Student: How does a minibinder grip a helical surface where charged glutamates lie beside small residues and aromatic rings? The target is a bacterial bAvd-like domain-containing protein.

Target sequence: MLLKEKEAYRLWLPIHRDFPKVERFGIGQKIEQSFLDLLELTFASVYLAQEQKILMLSRSIAKLDNLKFFMQLAWESKLIPTEKYAVISGEFENIGQQLGSWRKGLLEKQKTLIP

Starting binder: SPYTEREVRLARNAVRALVRLFENDVRLGVPGGARRLRQAQELYRIAKLSPDLAMKSKKKALAILEEGLDAQ

Co-folded model of the target and the binder:
Amino acid sequence: MLLKEKEAYRLWLPIHRDFPKVERFGIGQKIEQSFLDLLELTFASVYLAQEQKILMLSRSIAKLDNLKFFMQLAWESKLIPTEKYAVISGEFENIGQQLGSWRKGLLEKQKTLIP
Amino acid sequence: SPYTEREVRLARNAVRALVRLFENDVRLGVPGGARRLRQAQELYRIAKLSPDLAMKSKKKALAILEEGLDAQ
Repeated sequence: MLLKEKEAYRLWLPIHRDFPKVERFGIGQKIEQSFLDLLELTFASVYLAQEQKILMLSRSIAKLDNLKFFMQLAWESKLIPTEKYAVISGEFENIGQQLGSWRKGLLEKQKTLIP
Repeated sequence: SPYTEREVRLARNAVRALVRLFENDVRLGVPGGARRLRQAQELYRIAKLSPDLAMKSKKKALAILEEGLDAQ
């Protein structure tokens, strides 16, 4: 999962570099920060106990959704070539499924531990 | 085939992501969304049949995506 987030980030770096200067420091910086926040939240979640891990994964999922929203807005605004947008969106879908599955698995385990 | 496993995987993932995008368009009532969704679903099915078809399906799906953006 963290590896897929790193792979998606590496796809984003050249996309961001190609933004015009104004947008690079505007919506581009918002996307960059959201990406780094996602990586940080997912990395931190690895070392947490189950209840805190569920909370942190929920925050990771919310950050991914925010990232997807701004990425789509950037593509609609002609800041991202369509092929690059489709490729990175494919990675976001995979990341989202893994985060969701991990969180769901922890929630099912939590149910069996509570009498 | 001249394509790596990674390139083929990324292409299939891209087509799947476009299916998800067009599903959302249908939910939001975007004109033409249902047609684009059906086209993308078929392209995704075809994309899984071979590496060459994965790459061709991505190219066709990108054209559908561009058409939707221009129609806004």

Tutor: It has to cover nonpolar surface while leaving charged groups a partner or access to water. It approaches with helices 1 and 3. The structures and outcomes here are computed rather than measured, and may be mistaken. Each mutant is compared with the parent sequence, the best design so far.

Student: On binder helix 1, Asn13 rests against target Gly90 and hydrogen-bonds to Glu91, while Arg16 hydrogen-bonds to target Asn94 and Gln97. How's binding affected by Asn13His + Arg16Asn?

Tutor: Very negatively, the prediction says. No reliable bound arrangement emerges. A short asparagine may not reach arginine's partners, though either edit could be responsible.

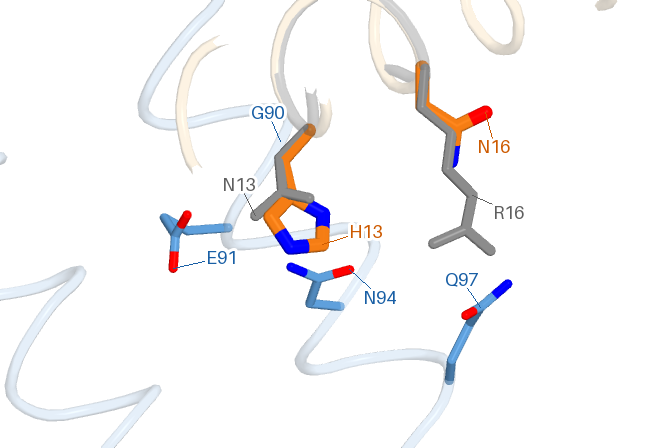
Asn13His + Arg16Asn overlaid on the parent's pose, with old side chains gray, new ones orange, and target Gly90, Glu91, Asn94 and Gln97 blue. Dashes in these pictures mark polar contacts in a single prediction; the text counts only contacts that most of the models share.

Student: Binder Leu21 grazes target Gln72 and Tyr85, and Lys58, on helix 3, forms a salt bridge with target Glu83. Is the Leu21Phe + Lys58His mutant a weaker or stronger partner?

Tutor: Much weaker, it appears from the model, which cannot place it with confidence. The lost charge pair or the bulkier ring might be the cause.

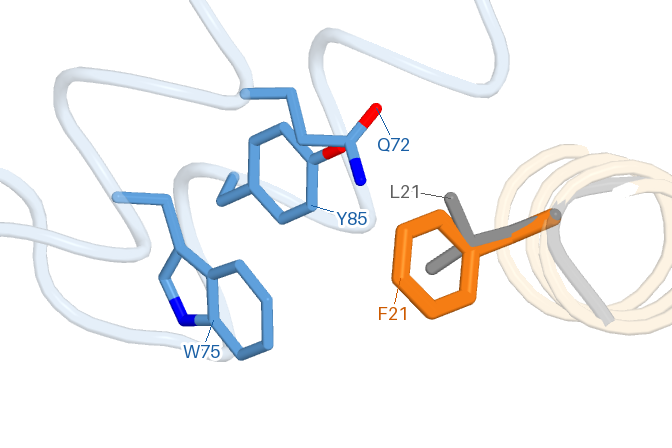
Leu21Phe overlaid on the parent's pose, near target Gln72, Trp75 and Tyr85.

Student: On helix 3, Leu62 lies against target Thr82 and Glu83, and Leu69 against target Trp75, Glu76 and Lys78. With Leu62Tyr + Leu69Met, is binding tightened or loosened?

Tutor: Greatly loosened, by the look of the prediction. The new contacts are uncertain. Tyrosine may crowd the target helix, or flexible methionine may fit less snugly.

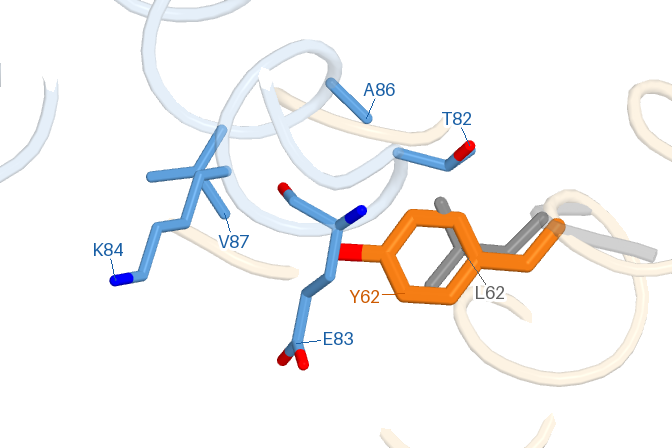
Leu62Tyr overlaid on the parent's pose, near target Thr82, Glu83, Ala86 and Val87.

Student: Leu10, on helix 1, leans on target Glu91. After Leu10Lys, how well does this binder bind?

Tutor: Probably far less well, and the model finds no convincing placement. Lysine beside glutamate sounds attractive, but the result suggests that this position needs nonpolar contact with the glutamate's carbon chain.

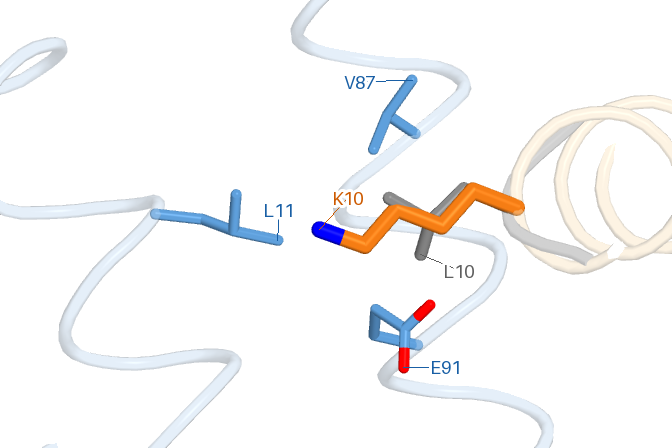
Leu10Lys with target Leu11, Val87 and Glu91.

Student: Leu65, on helix 3, nestles among target Trp75, Thr82 and Tyr85, sharing the tryptophan with binder Leu69. How's binding affected by Leu65Lys + Leu69Met?

Tutor: Negatively, as computed, with no dependable pose. Burying a charge in that aromatic patch is plausibly costly, although methionine may contribute.

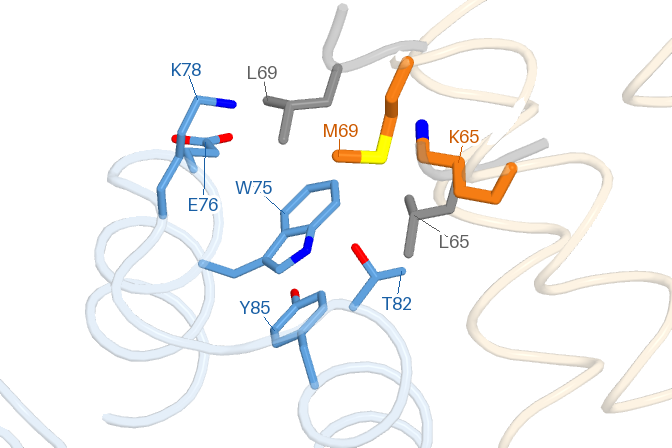
Leu65Lys + Leu69Met with target Trp75, Glu76, Lys78, Thr82 and Tyr85.

Student: Arg9, on helix 1, sits near the like charge of target Lys4. The binder's own Gln72, in its tail, makes no lasting contact. Is Arg9Pro + Gln72Glu a weaker or stronger partner?

Tutor: Far weaker in the prediction, with its placement unresolved. Proline lacks the backbone hydrogen that helical bonding uses, so it may distort helix 1 and outweigh any relief from repulsion. Its effect isn't isolated, though.

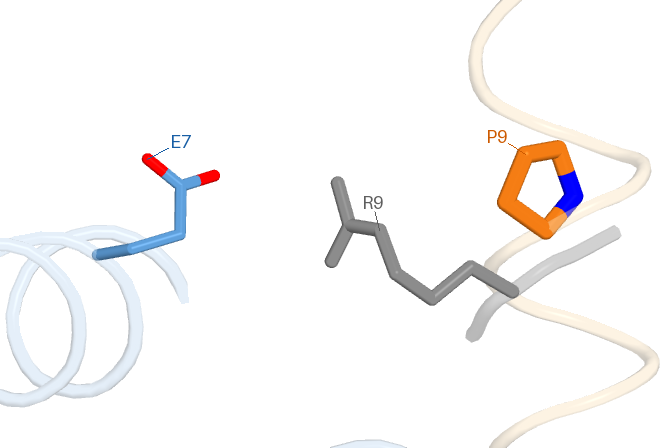
Arg9Pro with target Glu7.

Student: Binder Arg16 hydrogen-bonds to target Asn94 and Gln97, while Glu66, on helix 3, touches and hydrogen-bonds to target Thr82. With Arg16Tyr + Glu66Gln, is binding tightened or loosened?

Tutor: Greatly tightened, going by the model, and both edits enter the parent sequence. Tyr16 lies against target Glu93 and hydrogen-bonds to Gln97, while Gln66 keeps the Thr82 contacts. Binder Arg20 gains a salt bridge to target Glu93, and binder Asp70 loses its bridge to Lys78. The ring may offer broader packing, and glutamine removes a negative charge near an acidic surface, but the credit can't be divided.

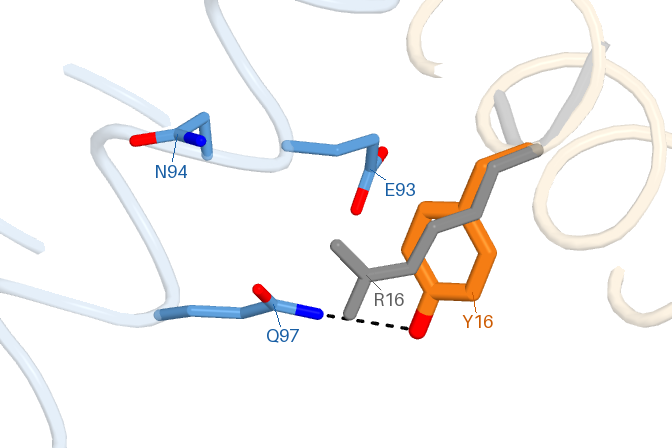
Arg16Tyr with target Glu93, Asn94 and Gln97.

Student: Binder Leu21 skims target Gln72 and Tyr85, and Leu65 meets target Trp75, Thr82 and Tyr85. After Leu21Gln + Leu65Phe, how well does it bind?

Tutor: Probably much less well than the new parent, with no trustworthy pose computed. Aromatic neighbours don't guarantee room for another ring, so phenylalanine may fit poorly. The glutamine could also hurt.

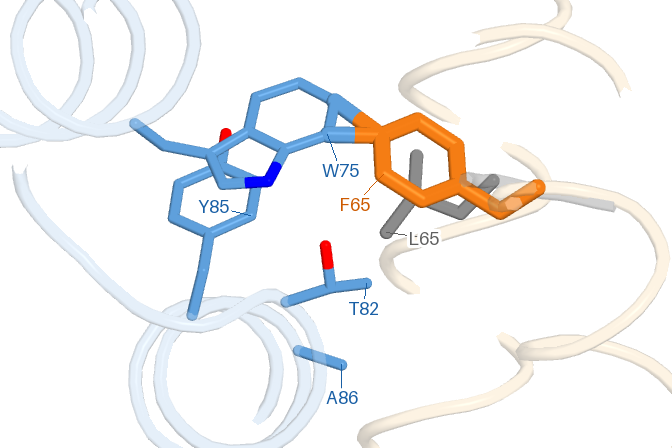
Leu65Phe with target Trp75, Thr82, Tyr85 and Ala86.

Student: On helix 1, Arg6 just brushes target Leu11, and Leu10 covers part of target Glu91. How's binding affected by Arg6Leu + Leu10Asn?

Tutor: Very negatively, in the prediction. Leu6 has no persistent contact, and Asn10 hardly reaches Glu91. As with lysine, a polar replacement at position 10 seems to sacrifice useful packing, though losing Arg6 may matter too.

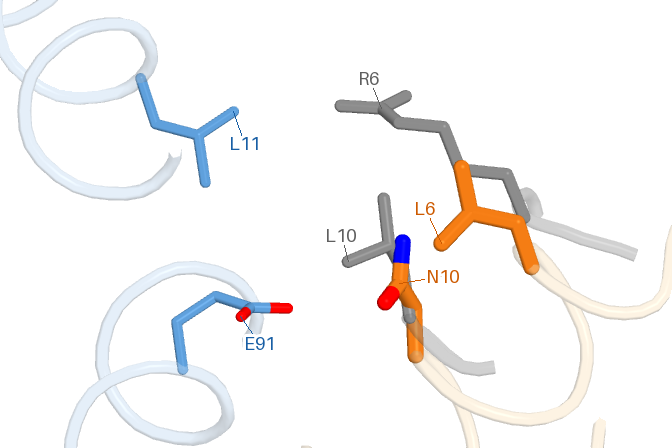
Arg6Leu + Leu10Asn with target Leu11 and Glu91.

Student: Binder Leu62 contacts target Thr82 and Glu83. Is the Leu62Val mutant a weaker or stronger partner?

Tutor: Stronger, it appears from the model, so Val62 joins the parent sequence. It touches the same residues, while binder Leu65 loses contact with target Tyr85. Those contacts don't explain the gain, but a smaller side chain might sit more comfortably.

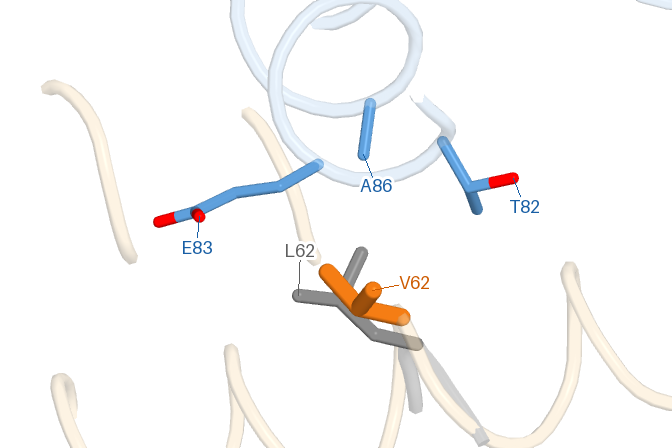
Leu62Val with target Thr82, Glu83 and Ala86.

Student: On helix 1, Ala17 sits against target Ser89, and Leu21 now only grazes target Gln72. With Ala17Leu + Leu21Arg, is binding tightened or loosened?

Tutor: Sharply loosened, by the look of the prediction, and no clear pose results. Alanine may occupy a gap too narrow for leucine, or arginine may be unwelcome nearby.

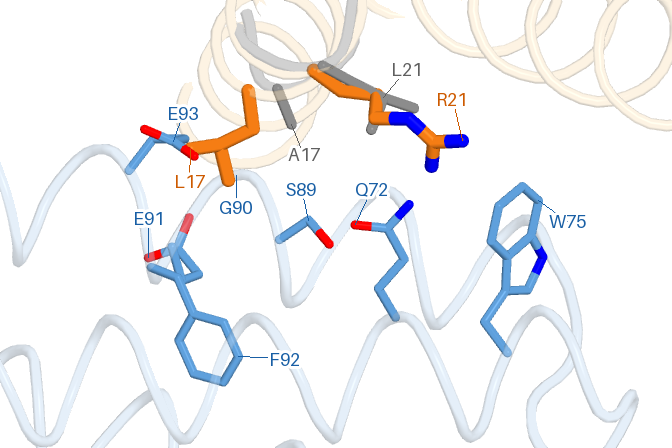
Ala17Leu + Leu21Arg overlaid on the parent's pose, near target Gln72, Trp75, Ser89 and Glu93.

Student: Binder Ala17 faces target Ser89, and Leu69 spans target Trp75, Glu76 and Lys78. After Ala17Leu + Leu69Tyr, how well does it bind?

Tutor: It is expected to bind far less well. Its contacts can't be read reliably, but both edits enlarge residues already touching the target, so crowding is plausible.

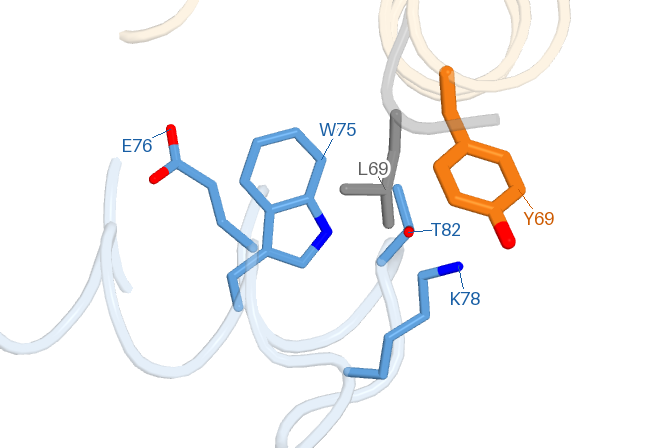
Leu69Tyr overlaid on the parent's pose, near target Trp75, Glu76, Lys78 and Thr82.

Student: In the current parent's helix 1, Leu18 has no consistent target contact, and Leu21 scarcely reaches target Gln72. How's binding affected by Leu18Ile + Leu21His?

Tutor: Positively, as modelled, and both edits pass into the parent sequence. Ile18 meets target Ala86, His21 lies against target Trp75, and binder Leu65 regains target Tyr85. Isoleucine's branching may suit the small alanine, and histidine's compact ring may suit the tryptophan. Either could account for the gain.

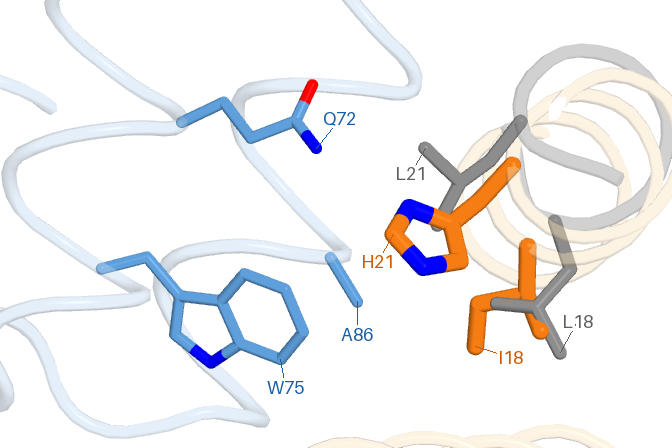
Leu18Ile + Leu21His with target Gln72, Trp75 and Ala86.

Student: Binder Leu10 still rests on target Glu91, and Ala17 on target Ser89. Is Leu10Tyr + Ala17Leu a weaker or stronger partner?

Tutor: Much weaker, the prediction suggests, with no settled placement. Every mutant containing Leu17 fares badly, which hints at limited room there, but each carries another edit, and position 10 is itself sensitive.

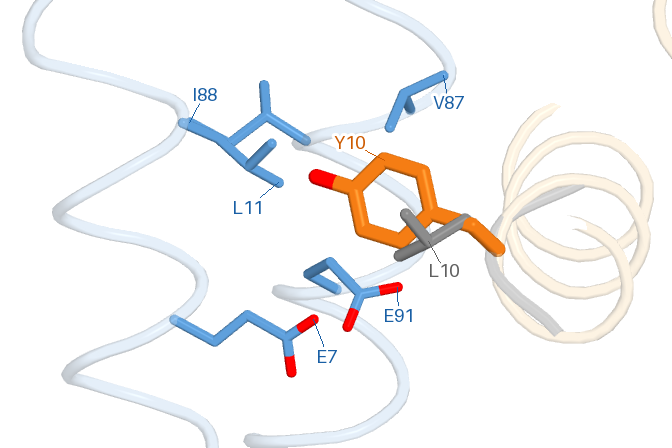
Leu10Tyr overlaid on the parent's pose, near target Glu7, Leu11, Val87 and Glu91.

Student: Binder Asn13 touches target Gly90 and hydrogen-bonds to Glu91. With Asn13Tyr, is binding tightened or loosened?

Tutor: Seemingly neither, in the model, so the parent keeps Asn13. Tyr13 lies over target Gly90 and Asn94 and hydrogen-bonds to Asn94 and Gln97. These contacts may merely compensate for the lost bond to Glu91.

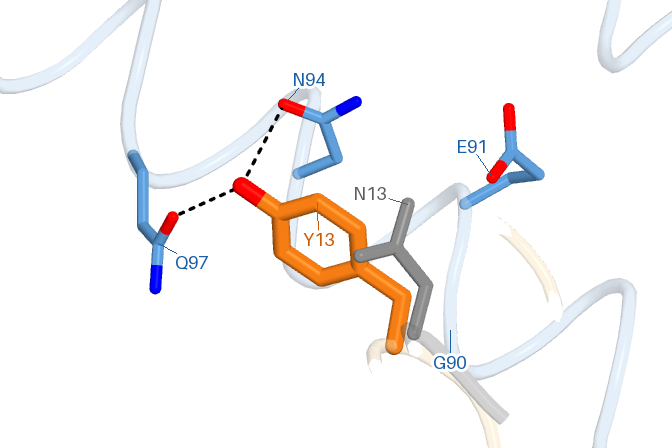
Asn13Tyr with target Gly90, Glu91, Asn94 and Gln97.

Student: Binder Arg20 and Lys58 lie against target Glu93 and Glu83 respectively, each forming a salt bridge. After Arg20Lys + Lys58Phe, how well does it bind?

Tutor: Probably about as well as before, by the prediction, so the parent sequence stands. Both bridges disappear, but Lys20 still touches Glu93, and Phe58 covers target Glu83 and Val87. Added nonpolar contact may offset the lost charge pairing.

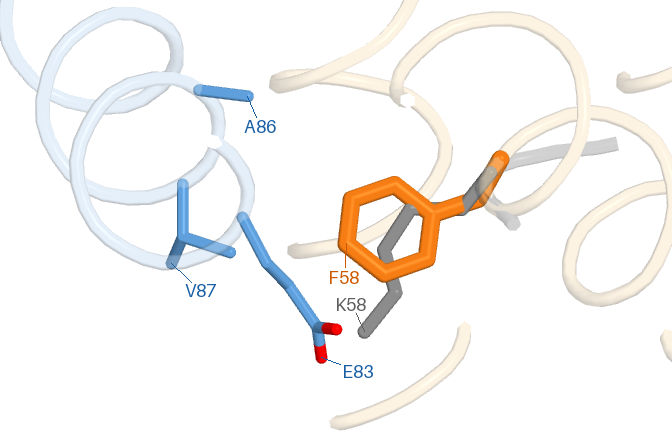
Lys58Phe with target Glu83, Ala86 and Val87.

Student: Which design ranks best overall?

Tutor: The one carrying Arg16Tyr + Leu18Ile + Leu21His + Leu62Val + Glu66Gln. It is predicted to bind far better than the start, with a confidently modelled interface.

Its sequence: SPYTEREVRLARNAVYAIVRHFENDVRLGVPGGARRLRQAQELYRIAKLSPDLAMKSKKKAVAILQEGLDAQ

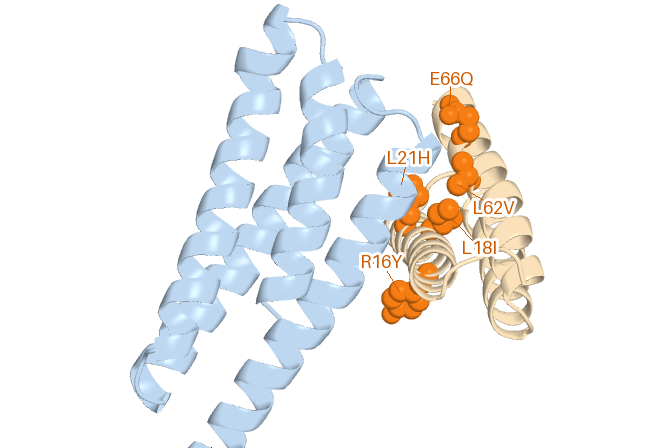
The whole final complex, with the target pale blue, the binder pale orange, and side chains that differ from the start as orange spheres.

Student: So what does this target want from a binder?

Tutor: The predictions favor close packing, even against its glutamates. On binder helix 1, that means leucine at 10 against target Glu91, and small alanines at 14 and 17 against target Ala86, Val87 and Ser89. The best design also sets Tyr16 and Arg20 against target Glu93, Ile18 against Ala86 and His21 against Trp75, though the evidence for these comes from paired edits. Position 13 accepts asparagine or tyrosine, both able to hydrogen-bond.

On helix 3, they favor compact valine at 62 over target Thr82 and Glu83, a hydrogen-bonding partner for Thr82 at 66, and leucines at 65 and 69 around target Trp75. The salt bridges from binder positions 20 and 58 look replaceable when other packing is supplied.

They argue against lysine at 10 and, less directly, against other polar residues there, proline within helix 1, a charge at 65, and extra bulk at 17, 62, 65 or 69.